# Fitting a nanobody to a DUF3791 protein

A phenylalanine sits on a helix of our target, a DUF3791 domain-containing protein from Bacillota, amid the largely helical surface that a nanobody binder faces. Every structure here, and every verdict on binding, comes from computation rather than measurement.

The target: MSQTLQFKVFCIEQYKNKHNMTGAETMKRFKEYGVFNYLGSFFDVLHSTGAKYIVEDIDMFIAARQ

The starting nanobody: QVQLVESGGGLVQAGDSLRLACAASGITLRRYVIGWFRQAPGKEREYIARISFSGKIKYYADSVKGRYTISRDNAKNTAYLQMNSLKPEDTANYYCAAARGDANGSLEEDYDYWGQGTQVTVSS

Predicted structure:
């Protein structure tokens, strides 16, 4: 599994657990708002430092697109 | 009307520190990815730092990593660039920029709003 794919799976798991959602629901929401494209912009930083704040940042990104 | 205004530039000696500020009006910065760029005389503009929507995820170019710190204060609608251990090669005009919405802020073309720049000159 590529580092990029592993990171995307990690983000889905973190987001779904915080929001008490299924993986399928999370994927649908990420697709709707373009979350993976946004996360790609920080991939090098996020995969090397651990994504402690990733869900908070995704929440704010989605809010900015609503 | 949207304005980004950089401040804090000046003439300093090698090894000194400076803190640049980017004050915004006409937009609410917390809804933007904020980036810092610089352009030395006769060179292409260099992308040096960006900070995520939350303010907690930060990117730095290798040329400044470990010496510069980007931050944001959403309550003051201002972003900052703390520059430590300055070198003569850091001499440049420094610009802040804001990227909104459908852009991820990884490319210069992603930025919708730009400041006019603030000059930093580092003497040896």
């Amino acid at each position: 599994m590529s580092q990029t794919l592993q990171f995307k799976v990690f983000c889905i798991e973190q987001y779904k657990n915080k929001h008490n959602m299924t993986g399928a629901e999370t994927m649908k929401r990420f697709k709707e708002y373009g979350v993976f494209n946004y996360l790609g912009s920080f991939f090098d930083v996020l995969h090397s430092t651990g994504a402690k704040y990733i869900v908070e940042d995704i929440d704010m990104f989605i809010a900015a697109r609503q | 009307q949207v304005q980004l205004v950089e401040s804090g530039g000046g003439l300093v000696q090698a090894g000194d520190s400076l803190r640049l500020a980017c004050a915004a009006s006409g937009i609410t910065l917390r809804r933007y990815v904020i980036g810092w760029f610089r352009q030395a005389p006769g060179k292409e503009r260099e992308y040096i730092a960006r900070i995520s929507f939350s303010g907690k995820i930060k990117y730095y170019a290798d040329s400044v990593k470990g010496r510069y710190t980007i931050s944001r204060d959403n309550a003051k609608n201002t972003a900052y660039l703390q520059m430590n251990s300055l070198k003569p090669e850091d001499t440049a005009n420094y610009y802040c920029a804001a990227a909104r919405g459908d852009a991820n802020g990884s490319l210069e073309e992603d930025y919708d709003y730009w400041g006019q720049g603030t000059q930093v000159t580092v003497s040896s």

Numbering runs sequentially along each chain, not by an antibody scheme. Each trial mutates the best binder so far, the incumbent.

## CDR2 against the helices

The binder's Ser52 touches target Phe42 and hydrogen-bonds to target Asp57. True or false: Ser52→Phe weakens binding? False: predicted binding strengthens, and Phe52 is kept. The pose shifts and that hydrogen bond goes, but the ring meets the target's Tyr38, Phe42, Val45 and Leu46. Covering this greasy patch probably outweighs the loss.

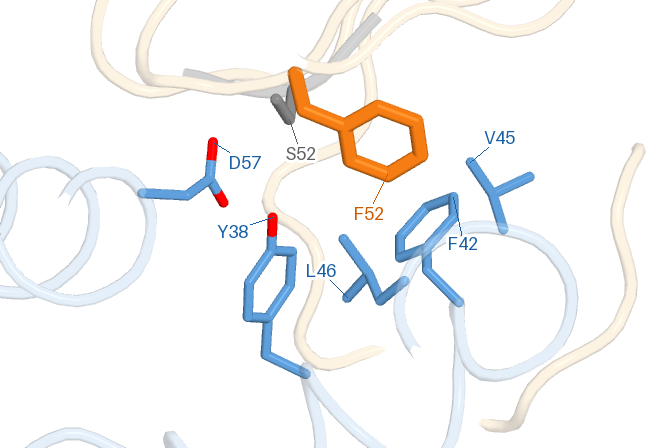
Ser52→Phe beside target Tyr38, Phe42, Val45 and Leu46, with the old side chain gray, the new one orange and target residues blue. These views use one predicted model apiece and draw its polar contacts as dashes; the text follows the consensus of the predictions, so the two can differ.

Binder Ser54 lies against target Glu56 and Asp57, and binder Tyr59 against target Val45. Does Ser54→Lys with Tyr59→Phe gain or lose affinity? It loses heavily in the prediction, and both are discarded. No reliable pose emerges. Lysine may be too long despite the nearby acids, but either mutation could be responsible.

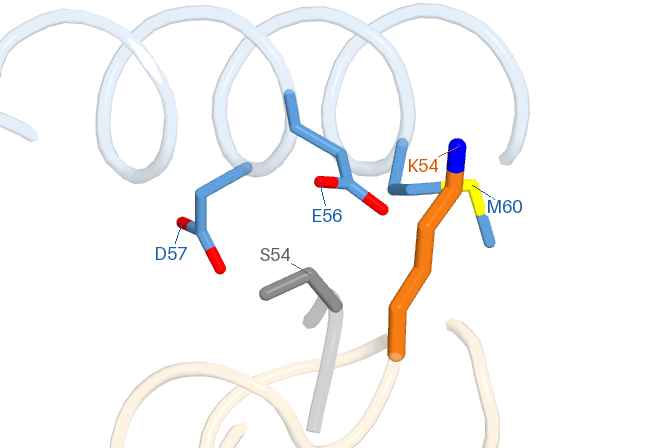
Ser54→Lys, laid onto the incumbent's pose, near target Glu56, Asp57 and Met60.

Binder Ile57 contacts the target's Leu46, Thr49, Tyr53, Ile54 and Asp57. Is the Ile57→Thr version a better binder than the incumbent? No, it is predicted to be far poorer and is dropped. The complex cannot be placed with confidence. Perhaps, with the loop as it stands, nothing compensates for the smaller side chain.

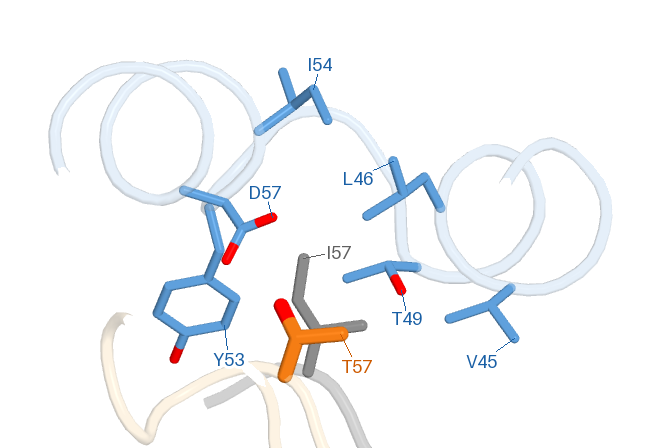
Ile57→Thr among target Leu46, Thr49, Tyr53, Ile54 and Asp57.

## CDR1 and its neighbouring loops

Binder Arg31 rests on target Ala64 and hydrogen-bonds to its backbone. How would you rate Arg31→Asn? Beneficial, by prediction, so it joins the incumbent. Asn31 still touches Ala64 but lacks the hydrogen bond, and binder Phe53 and Ser54 also lose contacts. The contacts do not explain this gain.

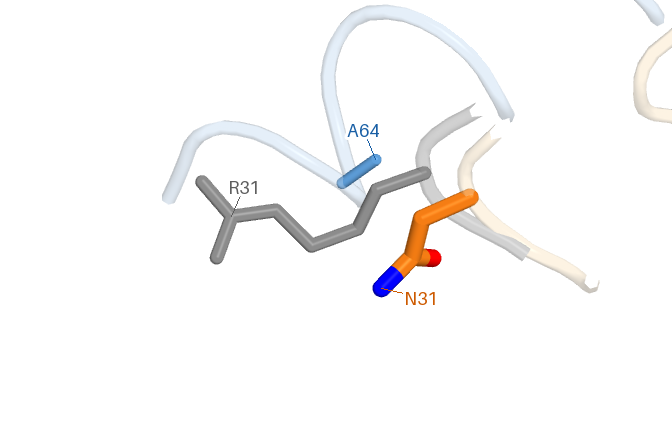
Arg31→Asn beside target Ala64.

Binder Phe53 meets target Tyr38, Asp57 and Phe61, while binder Ser54 now touches only target Glu56. Does Phe53→Thr with Ser54→Lys bind more tightly than the incumbent? No, far less tightly in the model, and neither stays. There is no trustworthy pose. Losing the ring and adding a long lysine are both plausible causes.

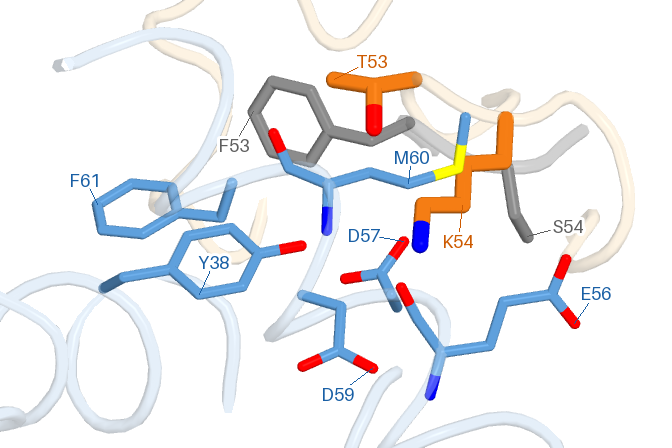
Phe53→Thr and Ser54→Lys, laid onto the incumbent's pose, near target Tyr38, Glu56, Asp57 and Phe61.

Binder Val33 sits against target Phe42, which binder Ala99 only grazes. Does Val33→Leu with Ala99→Gln do anything to binding? Yes, the pair strengthens predicted binding and is adopted. Both positions keep much the same contacts, while binder Arg100 and Asn104 gain hydrogen bonds to the target's backbone. The loops may settle better, though neither mutation can be credited alone.

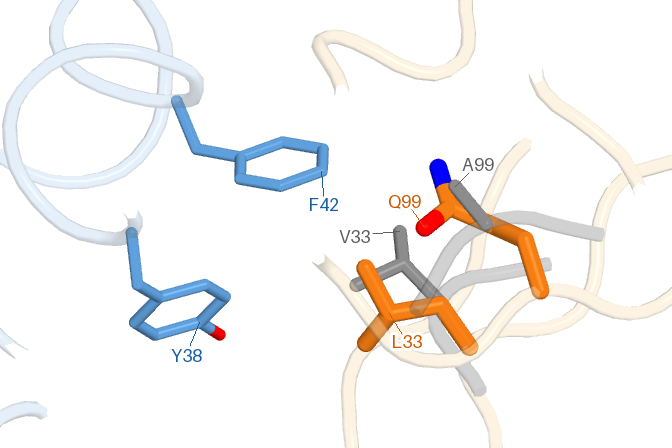
Val33→Leu and Ala99→Gln near target Tyr38 and Phe42.

Binder Phe53 now nestles against target Tyr38, Met60 and Phe61, its backbone hydrogen-bonded to target Asp57. True or false: Phe53→Pro makes a weaker binder? True, much weaker by computation, so Phe53 remains. No convincing pose is found. Proline lacks both the aromatic ring and a backbone NH, and either loss could matter; the earlier pair that removed this ring also fared badly.

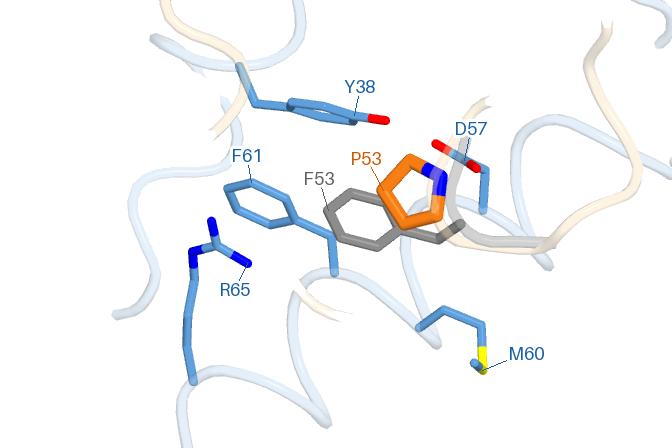
Phe53→Pro near target Tyr38, Asp57, Met60 and Phe61.

## CDR3 along Phe42 and Arg65

Binder Gly105 just brushes target Phe42. Does Gly105→Ser gain or lose affinity? Neither: predicted affinity is about the same, and glycine stays. Serine makes equally faint contact, so it likely has little to contribute.

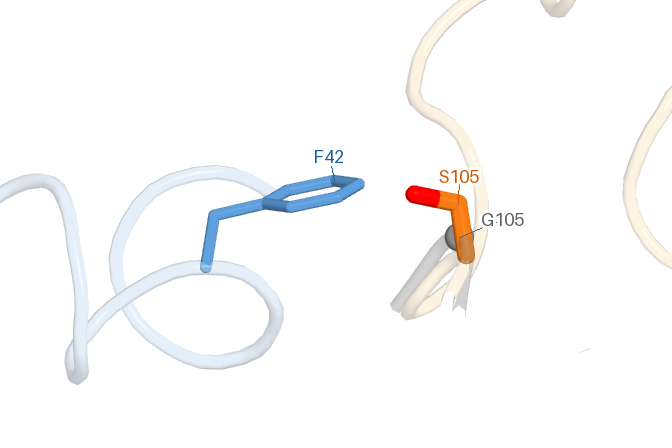
Gly105→Ser near target Phe42.

Binder Arg100 hydrogen-bonds to the backbone of target Ala64 and, through its own backbone, to target Arg65, a like charge. Would Arg100→Asp make a better binder? No, the two are modelled as on par, and arginine is retained. Aspartate forms a salt bridge with Arg65, but the Ala64 bond and two other CDR3 hydrogen bonds disappear. Gains and losses may cancel.

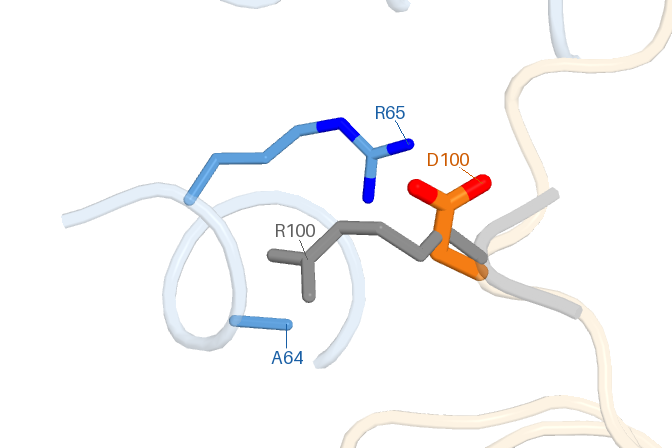
Arg100→Asp beside target Ala64 and Arg65.

Binder Ala103 makes glancing contact with target Ser41 and Phe42. How does Ala103→Pro rate? It is predicted to help and is carried forward. Proline presses against both residues, although two nearby hydrogen bonds go. Its ring probably fills the gap and may stiffen the loop.

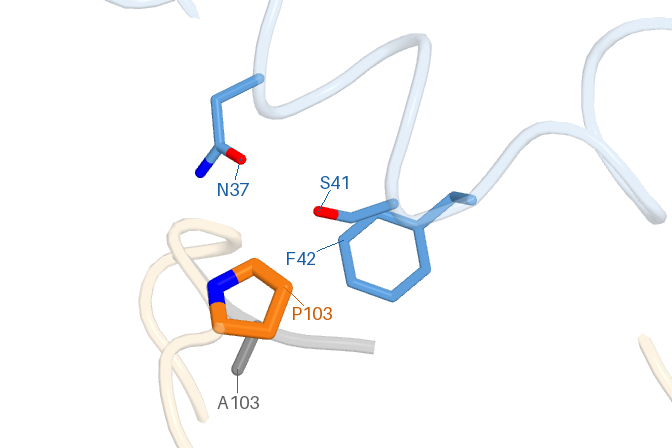
Ala103→Pro beside target Ser41 and Phe42.

## CDR2 between Asp57 and Phe42

Binder Ser54 touches target Glu56, and binder Ile57 touches target Leu46, Thr49, Tyr53 and Asp57. Does Ser54→Asn with Ile57→Thr bind more tightly? Yes, according to the prediction, and both enter the incumbent. Asn54 hydrogen-bonds to target Asp57 through side chain and backbone, and to the backbone of target Tyr53. Thr57 meets the target's Val45 and Leu46 and hydrogen-bonds to its Thr49, while binder Lys56 loses a salt bridge to Glu56.

The same threonine fared badly earlier, so context matters. Asn54 may supply the anchoring it needs, though the intervening mutations could also contribute.

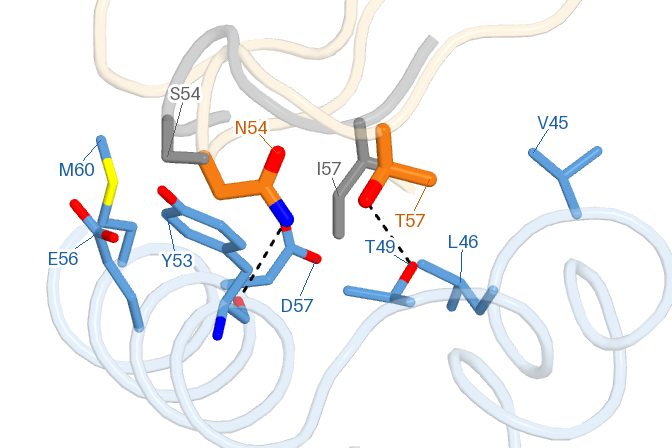
Ser54→Asn and Ile57→Thr among target Leu46, Thr49, Tyr53, Glu56 and Asp57.

With binder Asn54 bonded to target Tyr53 and Asp57, does Asn54→Gln change binding at all? Yes, it sharply weakens predicted binding and is rejected. Glutamine keeps the backbone bond to Asp57 but loses the other two. One extra methylene seems to carry the amide past its partners.

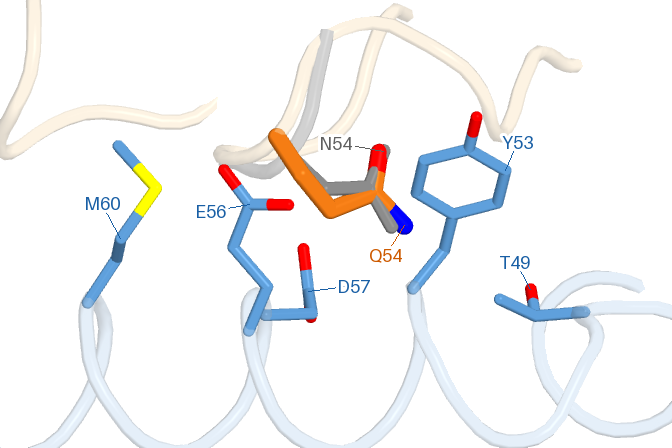
Asn54→Gln near target Tyr53, Glu56 and Asp57.

Binder Phe52 covers target Phe42, Val45 and Leu46. True or false: Phe52→Leu weakens binding? True in the model, so phenylalanine stays. Leucine no longer reaches Val45, and binder Asn54 loses a hydrogen bond to target Asp57. The broader ring may both fill the patch and position the loop.

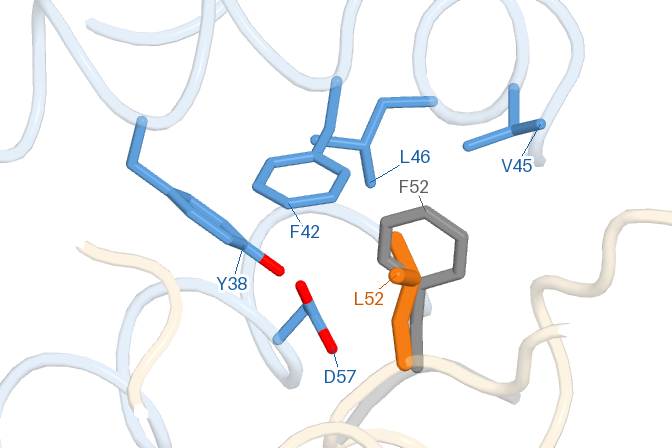
Phe52→Leu near target Phe42, Val45, Leu46 and Asp57.

Binder Arg50 leans on target Phe42, beside Phe52 on its patch. Does Arg50→Tyr with Phe52→Met gain or lose affinity? It loses predicted affinity, and the incumbent stands. Tyr50 adds contact with target Val45, and Met52 adds target Tyr38, so lost contacts are not the explanation. Flexible methionine may fit less well than a ring, but the two effects cannot be separated.

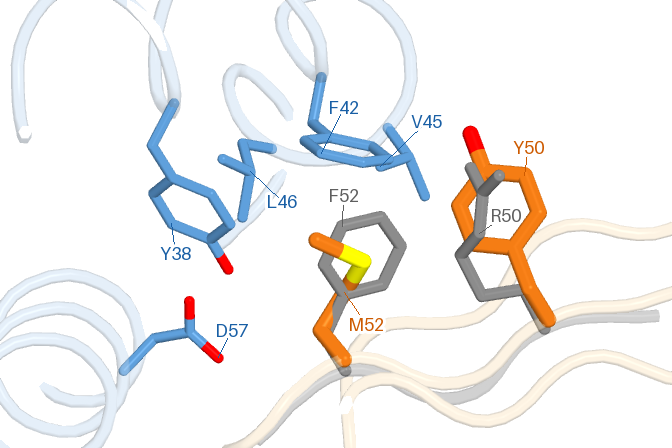
Arg50→Tyr and Phe52→Met near target Tyr38, Phe42, Val45 and Leu46.

Binder Thr57 lies on target Val45 and Leu46 and hydrogen-bonds to target Thr49. Is Thr57→Met an improvement? No, it is computed to bind far more poorly and is set aside. Methionine touches target Leu46, Thr49 and Asp57 without that hydrogen bond, and binder Asn54 loses its hold on Asp57. The long side chain probably crowds its neighbour away.

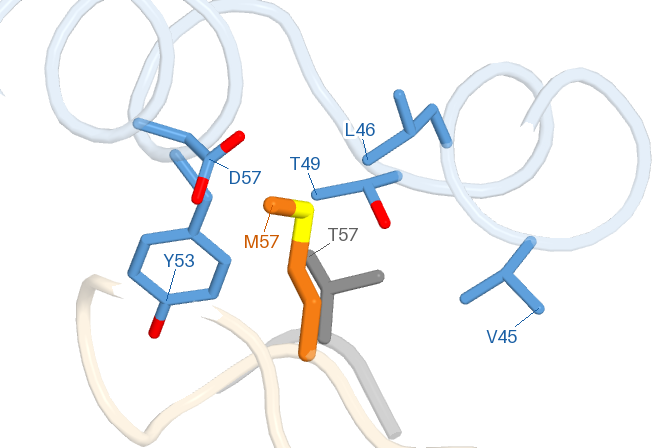
Thr57→Met near target Leu46, Thr49 and Asp57.

## CDR3 and Arg65

Binder Asp102 forms a salt bridge with target Arg65. How would you rate Asp102→Ala? Harmful, the prediction says, so aspartate is kept. Alanine scarcely reaches Arg65, and the missing charge pair is the likely cost.

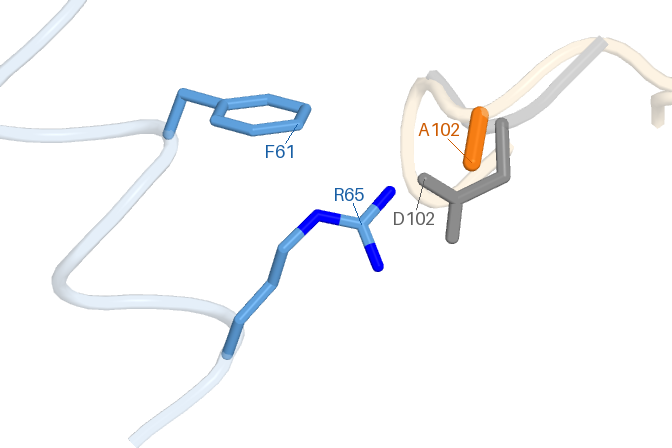
Asp102→Ala near target Phe61 and Arg65.

## The interface as a whole

The best design carries Arg31→Asn, Val33→Leu, Ser52→Phe, Ser54→Asn, Ile57→Thr, Ala99→Gln and Ala103→Pro. It is predicted to bind far better than the starting nanobody, with a confidently modelled interface.

Its sequence: QVQLVESGGGLVQAGDSLRLACAASGITLRNYLIGWFRQAPGKEREYIARIFFNGKTKYYADSVKGRYTISRDNAKNTAYLQMNSLKPEDTANYYCAAQRGDPNGSLEEDYDYWGQGTQVTVSS

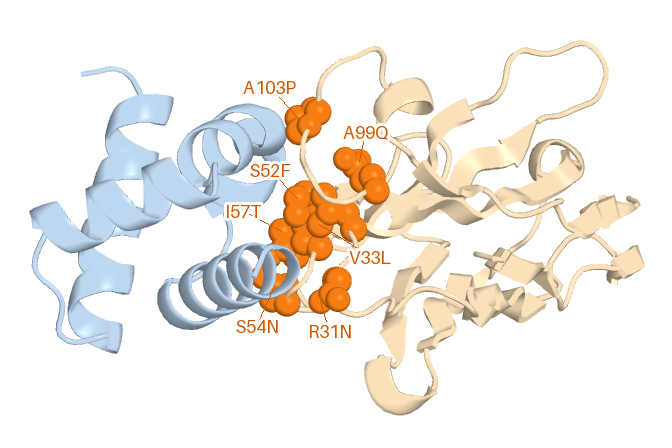
The final complex, with the target pale blue, the binder pale orange and side chains that differ from the start as orange spheres.

The predictions favor two aromatic anchors on the binder: Phe52 over the target's Phe42, Val45 and Leu46, and Phe53 against its Tyr38, Met60 and Phe61. Beside them, they favor short polar side chains used together, Asn54 bonding to target Asp57 and Tyr53, and Thr57 to target Thr49. In CDR3, they favor an acid at 102 facing target Arg65 and a proline at 103 against target Ser41 and Phe42.

The predictions disfavor giving up either aromatic ring, placing long side chains at binder positions 54 or 57, and removing the charge at 102. They also caution against judging a mutation apart from its neighbours, or assuming that an added contact means stronger predicted binding.